A phenylalanine in a loop near the target's N terminus lay at the heart of this site, with nanobody side chains gathered around it. The target was a CN hydrolase domain-containing protein from Candidatus Marsarchaeota group 2, possibly just one domain of it.

Target sequence: MASIRGSMFRVAVTQMNAYSFDKHRNLRLVGRLLKASSKRSAQLVVFPELCVTGYSVLRDAVRVAESVPGPSTRFVSSLASELGLNVVIGMVEEYNGGVYDSAVLIDSSGDVTGFHST

Starting nanobody (VHH): QVQLQESGGGLVQPGGSLTLSCAASGYDYIILAMGWFRQAPGKENEGVAAIFISNGSTTYADSVKGRFTISRDNAKDTVYLRMNSLKPEDTAIYYCASLSLGRSKPSVELYWGQGTQVTVSS

The two are predicted to dock like this:
């Protein structure tokens, strides 16, 4: 479910119950929430930490990690561009042999900018 | 953590102009949007103008449209509010705000500056 906050910053703050290790189902939820937020004139849609990958124990995180850009961010980039939305999503990111709990910013042009937690 | 430093406030006559600036600093953050809010004596805080960083989208309160312009220096995390045709009703403390993504906990947070006084009087 998404709620719109602020008259000057139109931000949709989403809540979703992410499924562990089921990125496909999680991305379908993300897609539905993006479309709903766009209909409500949101400028930015914010998703919970690890919304794409769900919670994972350390050793299992490697199984769901993706580089950025990668399949999940490309899916969201396509929708963000189509809908004209700025999006913040959470996922497990693979970088230089490590895995990270990352926030990924995808702008309304579909460009990916992000940073990962250390 | 994001820290915001406003400047440019002051005393000006009706019809005059001022430009406010707000510089963001800190570490482990990405700024998503910046904006200006104001609070006049005895009134509630009201939004004045905002700009989203990624696409430059701007929003203005009806009371300032056509008179105020928000802009951004892309090379610096700095926004400006150019205020023209100032009226006594614009007298307020002007606060910069940022909508920013924190690194140590990836959540969107709203940060505020300390405010700068703008006084429009004869």
């Amino acid at each position: 479910m998404a709620s719109i906050r602020g008259s000057m910053f139109r931000v949709a703050v989403t809540q979703m119950n992410a499924y562990s290790f089921d990125k496909h189902r999680n991305l379908r939820l993300v897609g539905r929430l993006l479309k709903a937020s766009s209909k409500r004139s949101a400028q930015l849609v914010v998703f919970p930490e690890l919304c794409v990958t769900g919670y994972s124990v350390l050793r299992d995180a490697v199984r769901v990690a993706e580089s950025v850009p990668g399949p999940s961010t490309r899916f969201v980039s396509s929708l963000a561009s189509e809908l004209g939305l700025n999006v913040v999503i959470g996922m497990v990111e693979e970088y230089n042999g490590g895995v990270y709990d990352s926030a990924v910013l995808i702008d309304s042009s579909g460009d990916v900018t992000g940073f990962h937690s250390t | 953590q994001v820290q915001l430093q406003e400047s440019g406030g002051g005393l000006v006559q009706p019809g005059g102009s001022l430009t406010l600036s707000c510089a963001a600093s800190g570490y482990d953050y990405i700024i998503l949007a910046m904006g200006w809010f104001r609070q006049a004596p005895g009134k509630e805080n009201e939004g004045v103008a905002a700009i989203f960083i990624s696409n430059g989208s701007t929003t203005y309160a009806d009371s300032v449209k056509g008179r105020f312009t928000i802009s951004r220096d892309n090379a610096k995390d700095t926004v400006y509010l150019r205020m023209n045709s100032l009226k006594p009703e614009d007298t307020a403390i002007y606060y910069c705000a940022s909508l920013s993504l924190g690194r140590s906990k990836p959540s969107v947070e709203l940060y505020w500056g300390q405010g700068t006084q703008v006084t429009v009087s004869s």

All structures were predicted, and each verdict on binding was computed from them, not measured. Numbering ran sequentially along each chain, with no antibody scheme.

That phenylalanine, target F9, initially met binder A33, F37, A50, F52, L99 and L110. Nearby, CDR1 and CDR3 covered a hydrophobic strand surface including target L44, V88, A103, L105 and F115. Every replacement was made in the binder and judged against the running best, at first the starting design.

Candidate 1 changed L to Y at position 32 and N to T at position 55. L32 had rested on target L44 and L105, and N55 had hydrogen-bonded to target S108. The predicted effect was strongly negative. No reliable binding arrangement emerged, so crowding by tyrosine and loss of the hydrogen bond both remained possible causes.

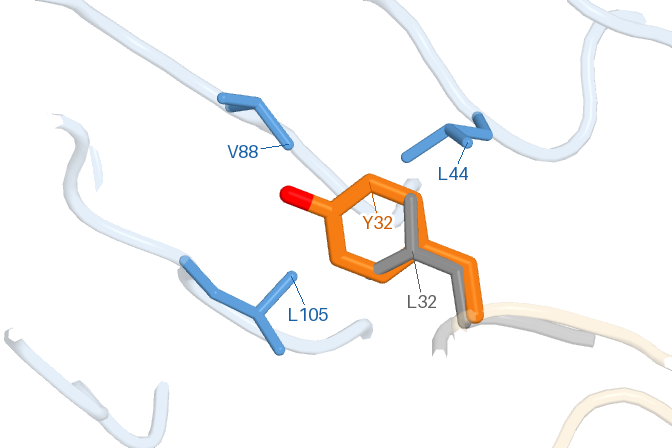
L to Y at position 32 near target L44, V88 and L105, with the old side chain gray, the new one orange and target residues blue. Dashes in these pictures mark polar contacts in a single prediction; the text goes by what most predictions agree on, which may be fewer bonds.

Candidate 2 combined S to H at position 54 with L to V at position 101. S54 had hydrogen-bonded to target N86 and touched D107, while L101 had covered target V88, A103 and F115. Together they had a strongly negative predicted effect. The complex could not be modelled with confidence; histidine may have been too bulky, or valine too short.

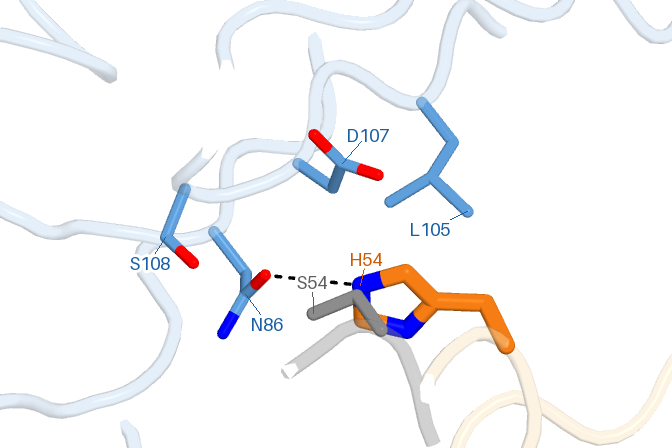
S to H at position 54, with target N86, L105, D107 and S108.

Candidate 3 carried L to I at both positions 32 and 101, where the leucines had met target L44 and L105, and target V88, A103 and F115, respectively. The predicted effect was positive, and this became the running best. I32 added target N86, I101 retained V88 and F115, binder I30 gained target L105 and T113, and binder S54 gained a hydrogen bond to target S108. Different branching at the same size perhaps let the loops settle more closely.

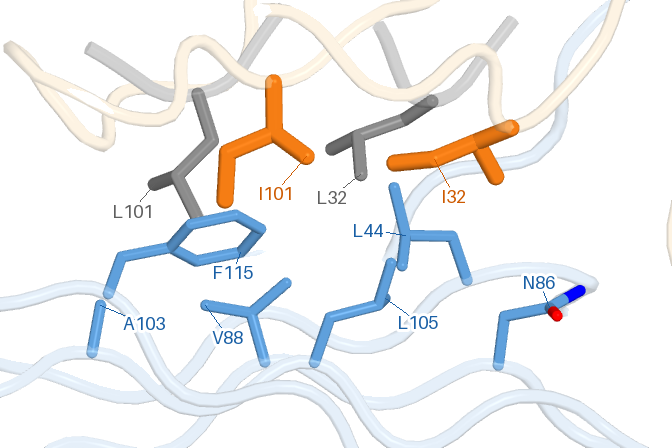
L to I at positions 101 and 32, with target L44, N86, V88, L105 and F115.

Candidate 4 changed A to P at position 97 and R to K at position 103. A97 had grazed target F9, and R103 had leaned on target F115. The predicted effect was neutral, leaving the running best in place. Proline met F9 more fully, and lysine kept the F115 contact, probably because it also has a long aliphatic stem.

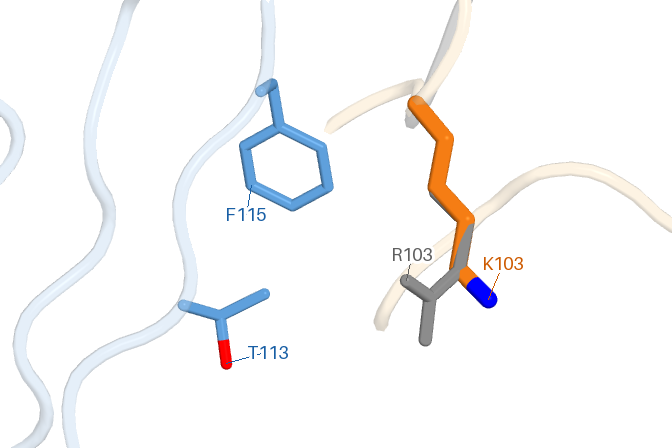
R to K at position 103, with target T113 and F115.

Candidate 5 brought I to A at position 53, S to G at position 54 and P to L at position 106. I53 had lacked consistent target contact, S54 had hydrogen-bonded to target N86 and S108, and P106 had touched target A103, F115 and S117. With a positive predicted effect, all three were carried forward. A53 stayed off the target and G54 gave up the hydrogen bonds, but L106 extended to target D101 and S102, and binder R103 bonded to the backbone of target H116. Leucine's longer reach was a plausible contributor, though it was not tested alone.

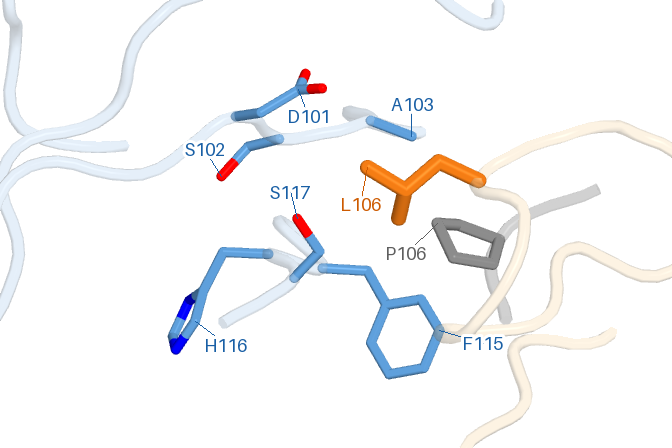
P to L at position 106, with target D101, S102, A103, F115 and S117.

Candidate 6 paired M to V at position 34 with I to D at position 101. M34 had only brushed target F9, whereas I101 had sat against target V88, A103 and F115. The predicted effect proved strongly negative, and the binder's placement became uncertain. Burying a carboxylate among nonpolar side chains was the likelier cost.

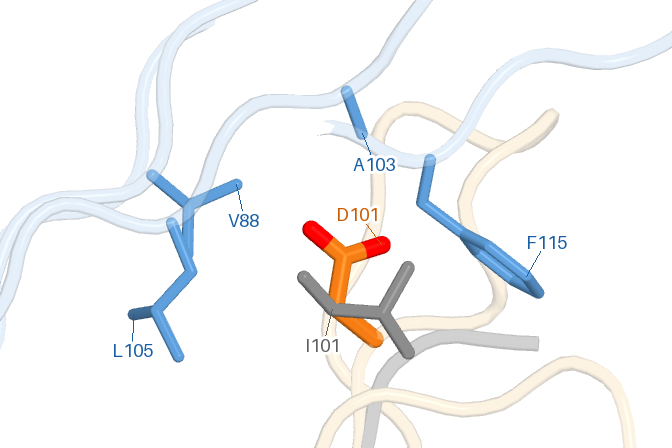
I to D at position 101, overlaid on the earlier design's pose, with target V88, A103, L105 and F115.

Candidate 7 changed I to G at position 32, which had contacted target L44 and L105, and A to R at position 50, which had contacted target M8 and F9. A strongly negative predicted effect followed, without a dependable model of the complex. Glycine removed a hydrophobic side chain, and arginine put bulk and charge beside F9; either could have sufficed.

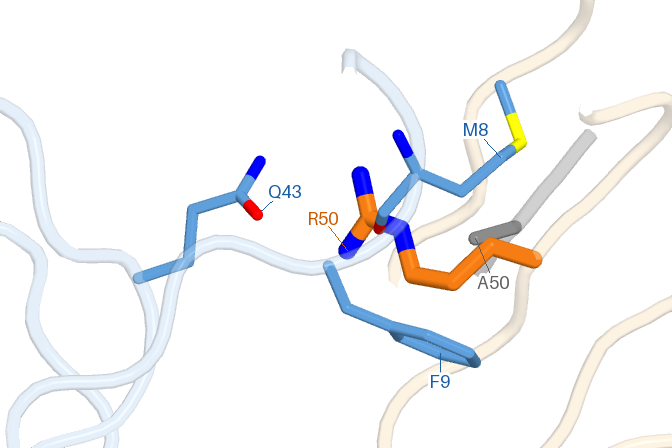
A to R at position 50, with target M8, F9 and Q43.

Candidate 8 had N to Q at position 55 and I to N at position 101. N55 had hydrogen-bonded to target S108, and I101 had covered target V88, A103 and F115. Here the predicted effect was strongly negative. Q55 bonded to the backbones of target S81 and S108, but N101 made no lasting contact, and binder R103 lost target F115 and H116. New peripheral hydrogen bonds apparently could not repay lost hydrophobic packing.

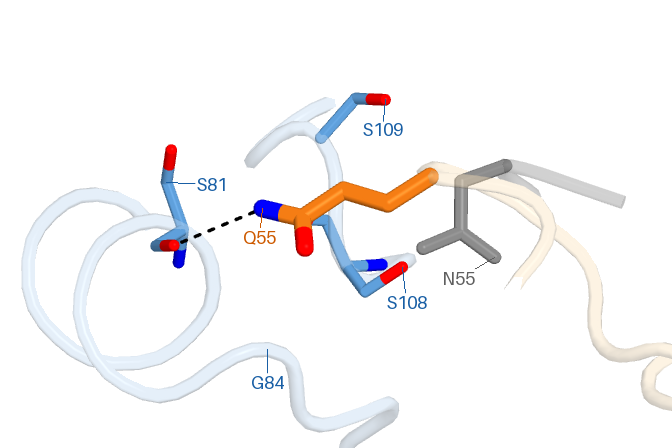
N to Q at position 55, with target S81, G84, S108 and S109.

Candidate 9 joined F to W at position 52 with I to L at position 101. F52 had touched target F9, Q43, L44 and N86, and I101 target V88, A103 and F115. The predicted effect was positive, making this the running best. W52 kept F9, Q43 and L44, L101 kept A103 and F115, and binder I30 moved from target T113 to G114. The contacts did not readily explain the gain.

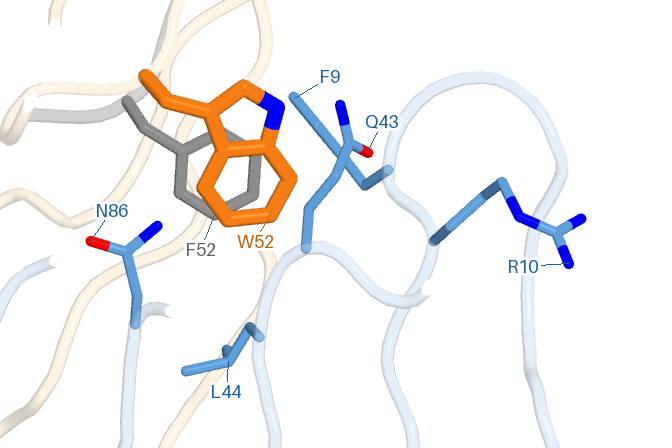
F to W at position 52, with target F9, Q43, L44 and N86.

Candidate 10 changed W to F at position 52, A to I at position 53 and S to R at position 104. Only W52 had steadily engaged the target, at F9, Q43 and L44. The set was neutral in predicted effect and was not kept. F52 held F9 and Q43 while I53 and R104 remained uninvolved, suggesting that the smaller ring was adequate.

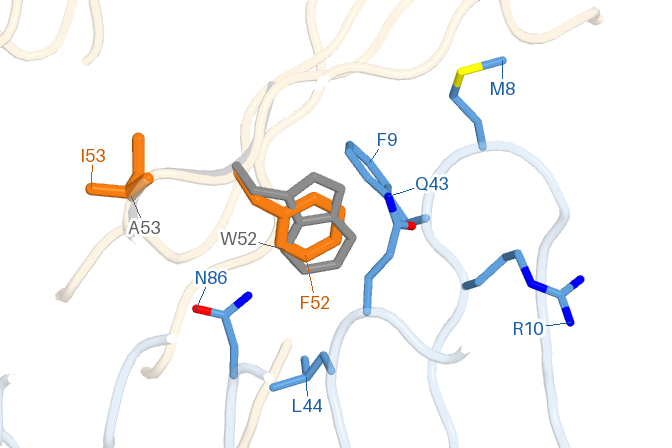
W to F at position 52 and A to I at position 53, with target M8, F9, Q43 and L44.

Candidate 11 combined W to F at position 52 with L to P at position 106. W52 had lain against target F9, Q43 and L44, and L106 against target D101, A103, F115 and S117. The predicted effect was negative. F52 retained only Q43, and P106 merely skimmed target A103 and H116. Since F52 had been tolerated in candidate 10, proline's short reach was the likelier cause.

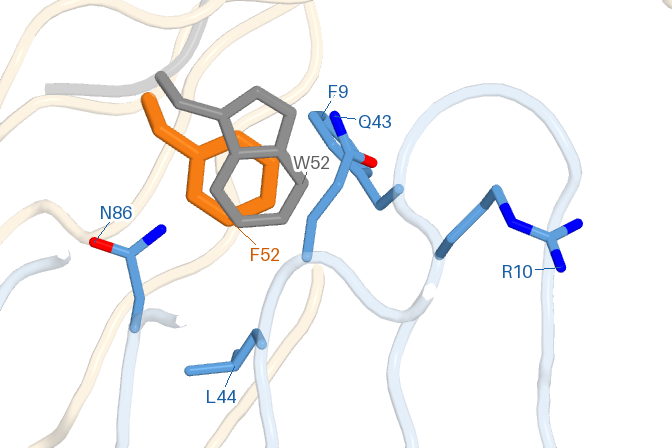
W to F at position 52, with target F9, Q43, L44 and N86.

Candidate 12 coupled W to F at position 52, beside target F9, Q43 and L44, with E to P at position 109, which had no regular target partner. This pair had a negative predicted effect. F52 kept F9 and Q43, and P109 stayed clear of the target, yet binder L106 lost target D101, F115 and S117. Proline may have reshaped CDR3 and drawn L106 away.

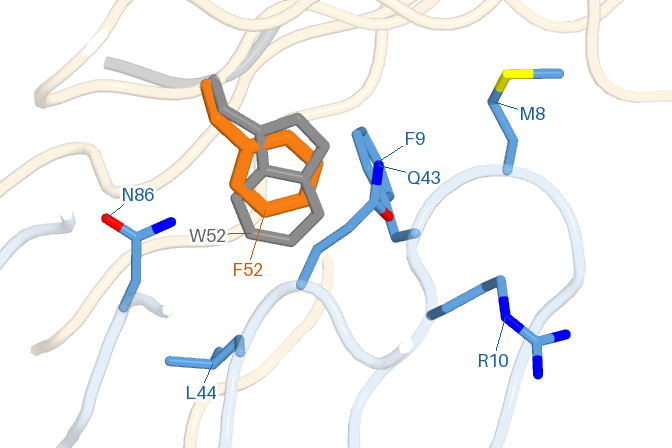
W to F at position 52, with target M8, F9, Q43 and L44.

Candidate 13 changed D to W at position 28 and L to V at position 101. D28 had grazed target F115, and L101 had contacted target A103 and F115. The predicted effect came out negative. W28 found no stable partner, V101 kept only F115, and binder I30 and R103 lost target G114 and F115, respectively. Valine seemed too short to fill the space.

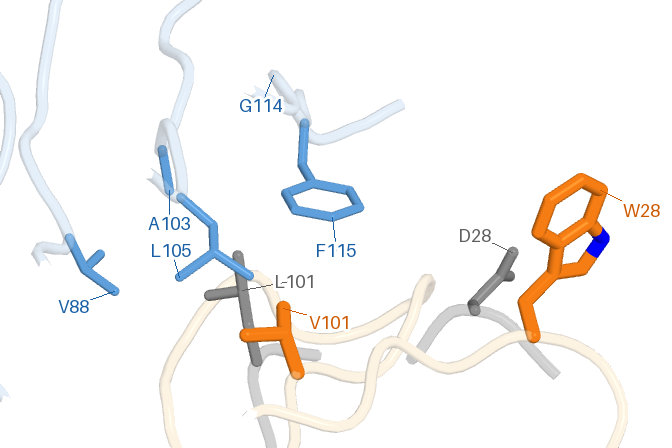
L to V at position 101 and D to W at position 28, with target V88, A103, G114 and F115.

Candidate 14 carried A to I at position 53 and S to R at position 104, neither previously in steady contact with the target. The predicted effect was negligible, and the running best stood. Neither new side chain engaged the target. Candidate 10 had differed only by having F52 and fared similarly, so W52 itself seemed to add little.

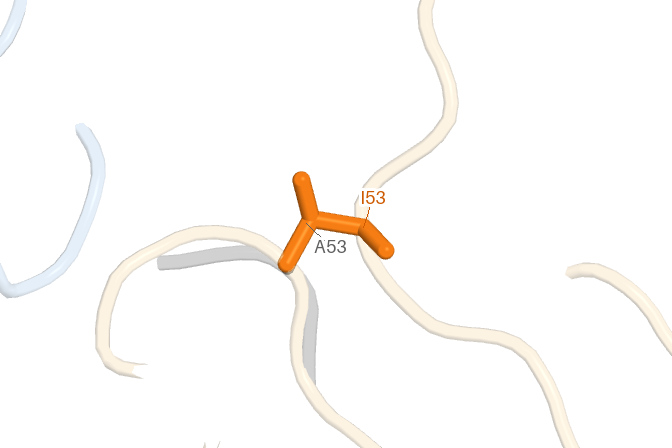
A to I at position 53, with no target residue close enough to be drawn.

Candidate 15 changed A to G at position 50 and T to I at position 59. A50 had met target M8 and F9, while T59 had touched M8 and hydrogen-bonded to target Q43. Their predicted effect was neutral, and neither was retained. G50 made only glancing contact, I59 kept M8 without the hydrogen bond, and binder L110 lost F9. That bond appeared dispensable, unless isoleucine's nonpolar surface offset its loss.

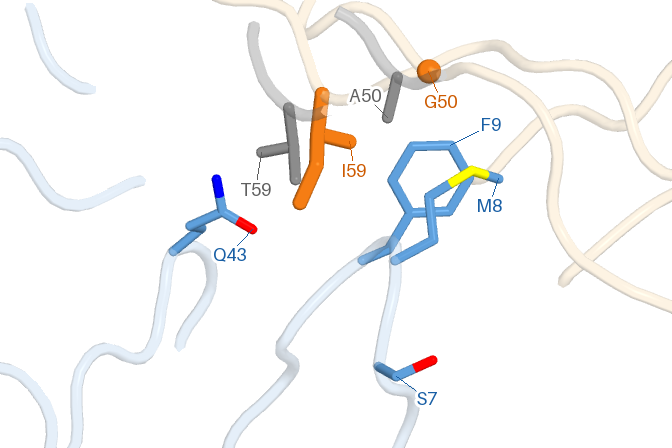
T to I at position 59 and A to G at position 50, with target M8, F9 and Q43.

Candidate 16 had G to T at position 54 and L to W at position 101. G54 had skimmed target D107, S108 and S109, and L101 had rested on target A103 and F115. The predicted effect was strongly negative. T54 hydrogen-bonded to target N86 and W101 added target V88, but binder L106 lost target D101 and F115, and binder T59 lost its bond to target Q43. The large indole may have displaced neighboring side chains.

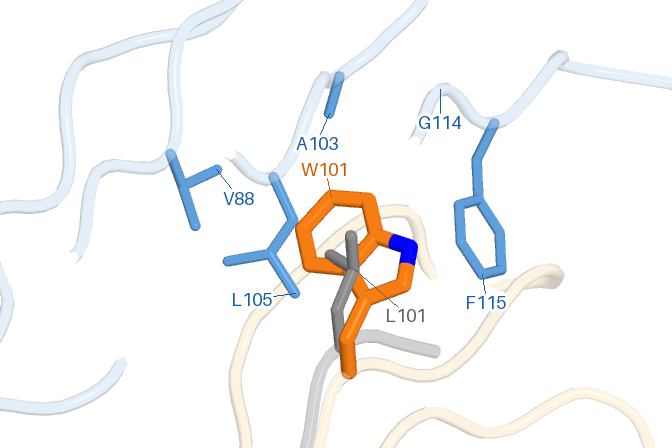
L to W at position 101, with target V88, A103, L105 and F115.

Candidate 17 paired L to I at position 101 with R to K at position 103. L101 had touched target A103 and F115; R103 had touched F115 and bonded to the backbone of target H116. A negative predicted effect resulted. I101 met only target V88, K103 kept F115 without the hydrogen bond, and binder I30 lost target G114. Both residues had been acceptable before L106 arrived, so their fit probably depended on the surrounding loop.

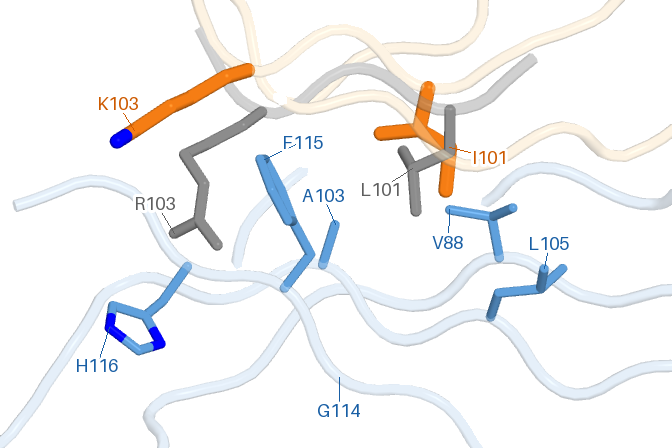
L to I at position 101 and R to K at position 103, with target V88, A103, F115 and H116.

Candidate 18 changed G to A at position 35 and G to L at position 54. The glycines had lightly touched target F9 and target D107 to S109, respectively. The predicted effect was negative. A35 pressed against F9 and L54 against target L105 and D107, but binder F37 and A50 lost F9, and binder T59 lost target M8. The added bulk may have nudged the target's loop out of its seat.

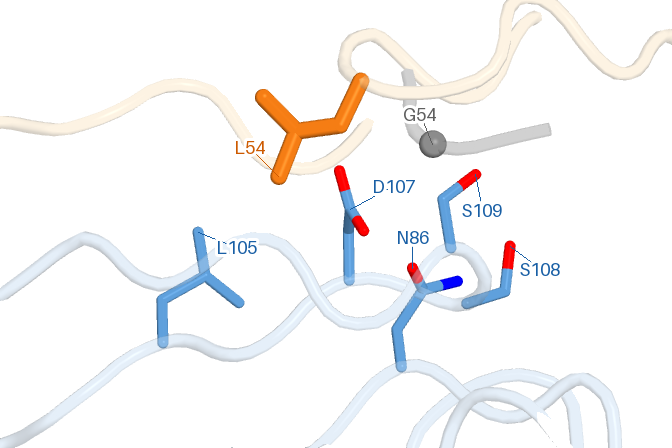
G to L at position 54, with target N86, L105, D107 and S108.

Candidate 19 combined Y to R at position 29, which had brushed target F115, with L to K at position 101, which had contacted target A103 and F115. The predicted effect was strongly negative, and no trustworthy pose was found. A charge against the hydrophobic strands was a likely cause, although R29 could have contributed.

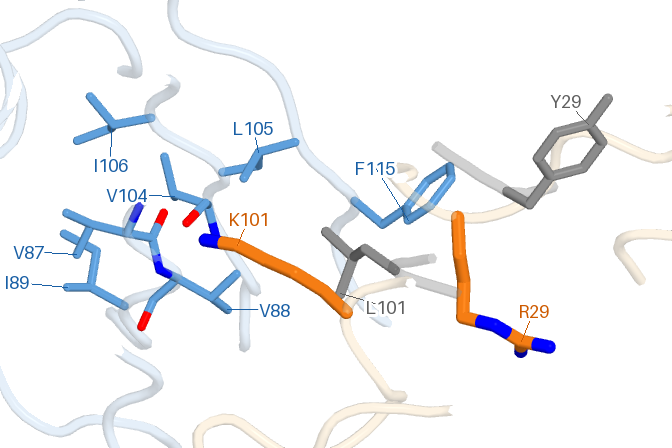
L to K at position 101 and Y to R at position 29, overlaid on the earlier design's pose, with target V88, L105 and F115.

Candidate 9 was the overall best, with a confidently modelled interface and a strongly positive predicted effect relative to the start. It differed from the start at I32, W52, A53, G54 and L106, with position 101 back at leucine.

Final sequence: QVQLQESGGGLVQPGGSLTLSCAASGYDYIIIAMGWFRQAPGKENEGVAAIWAGNGSTTYADSVKGRFTISRDNAKDTVYLRMNSLKPEDTAIYYCASLSLGRSKLSVELYWGQGTQVTVSS

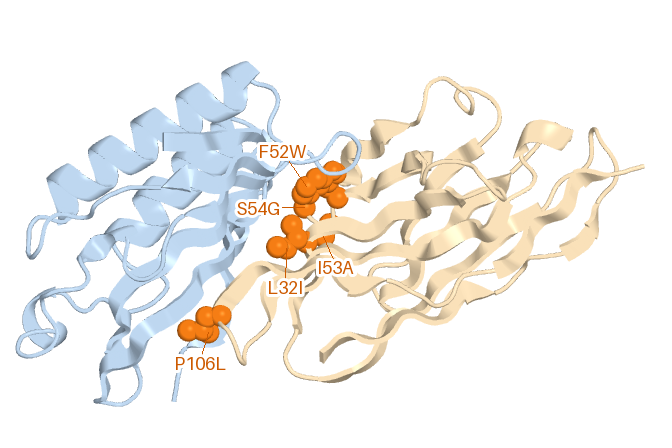
The whole final complex, with the target pale blue, the binder pale orange and side chains that differ from the start as orange spheres.

The predictions favored a largely hydrophobic binder surface covering two patches. Around target M8 and F9, that meant small residues at binder positions 33, 35 and 50, aromatic rings at 37 and 52, and leucines at 99 and 110. On the target's strands, they favored isoleucine at binder positions 30 and 32 over L105, leucine at 101 against A103 and F115 (isoleucine suited some backgrounds), and leucine at 106 reaching toward D101 and S117. Binder R103 added a stem against target F115 and a hydrogen bond to the H116 backbone. Glycine or serine suited position 54, while 53 and 104 tolerated change.

Replacements always came in groups, so individual blame remained an inference. Still, the predictions disfavored charged, polar, shorter or much larger side chains at binder position 101, tyrosine or glycine at 32, arginine at 50, bulk at 54, and proline at 106 or 109. New hydrogen bonds at the rim did not rescue candidates whose hydrophobic packing had been disturbed.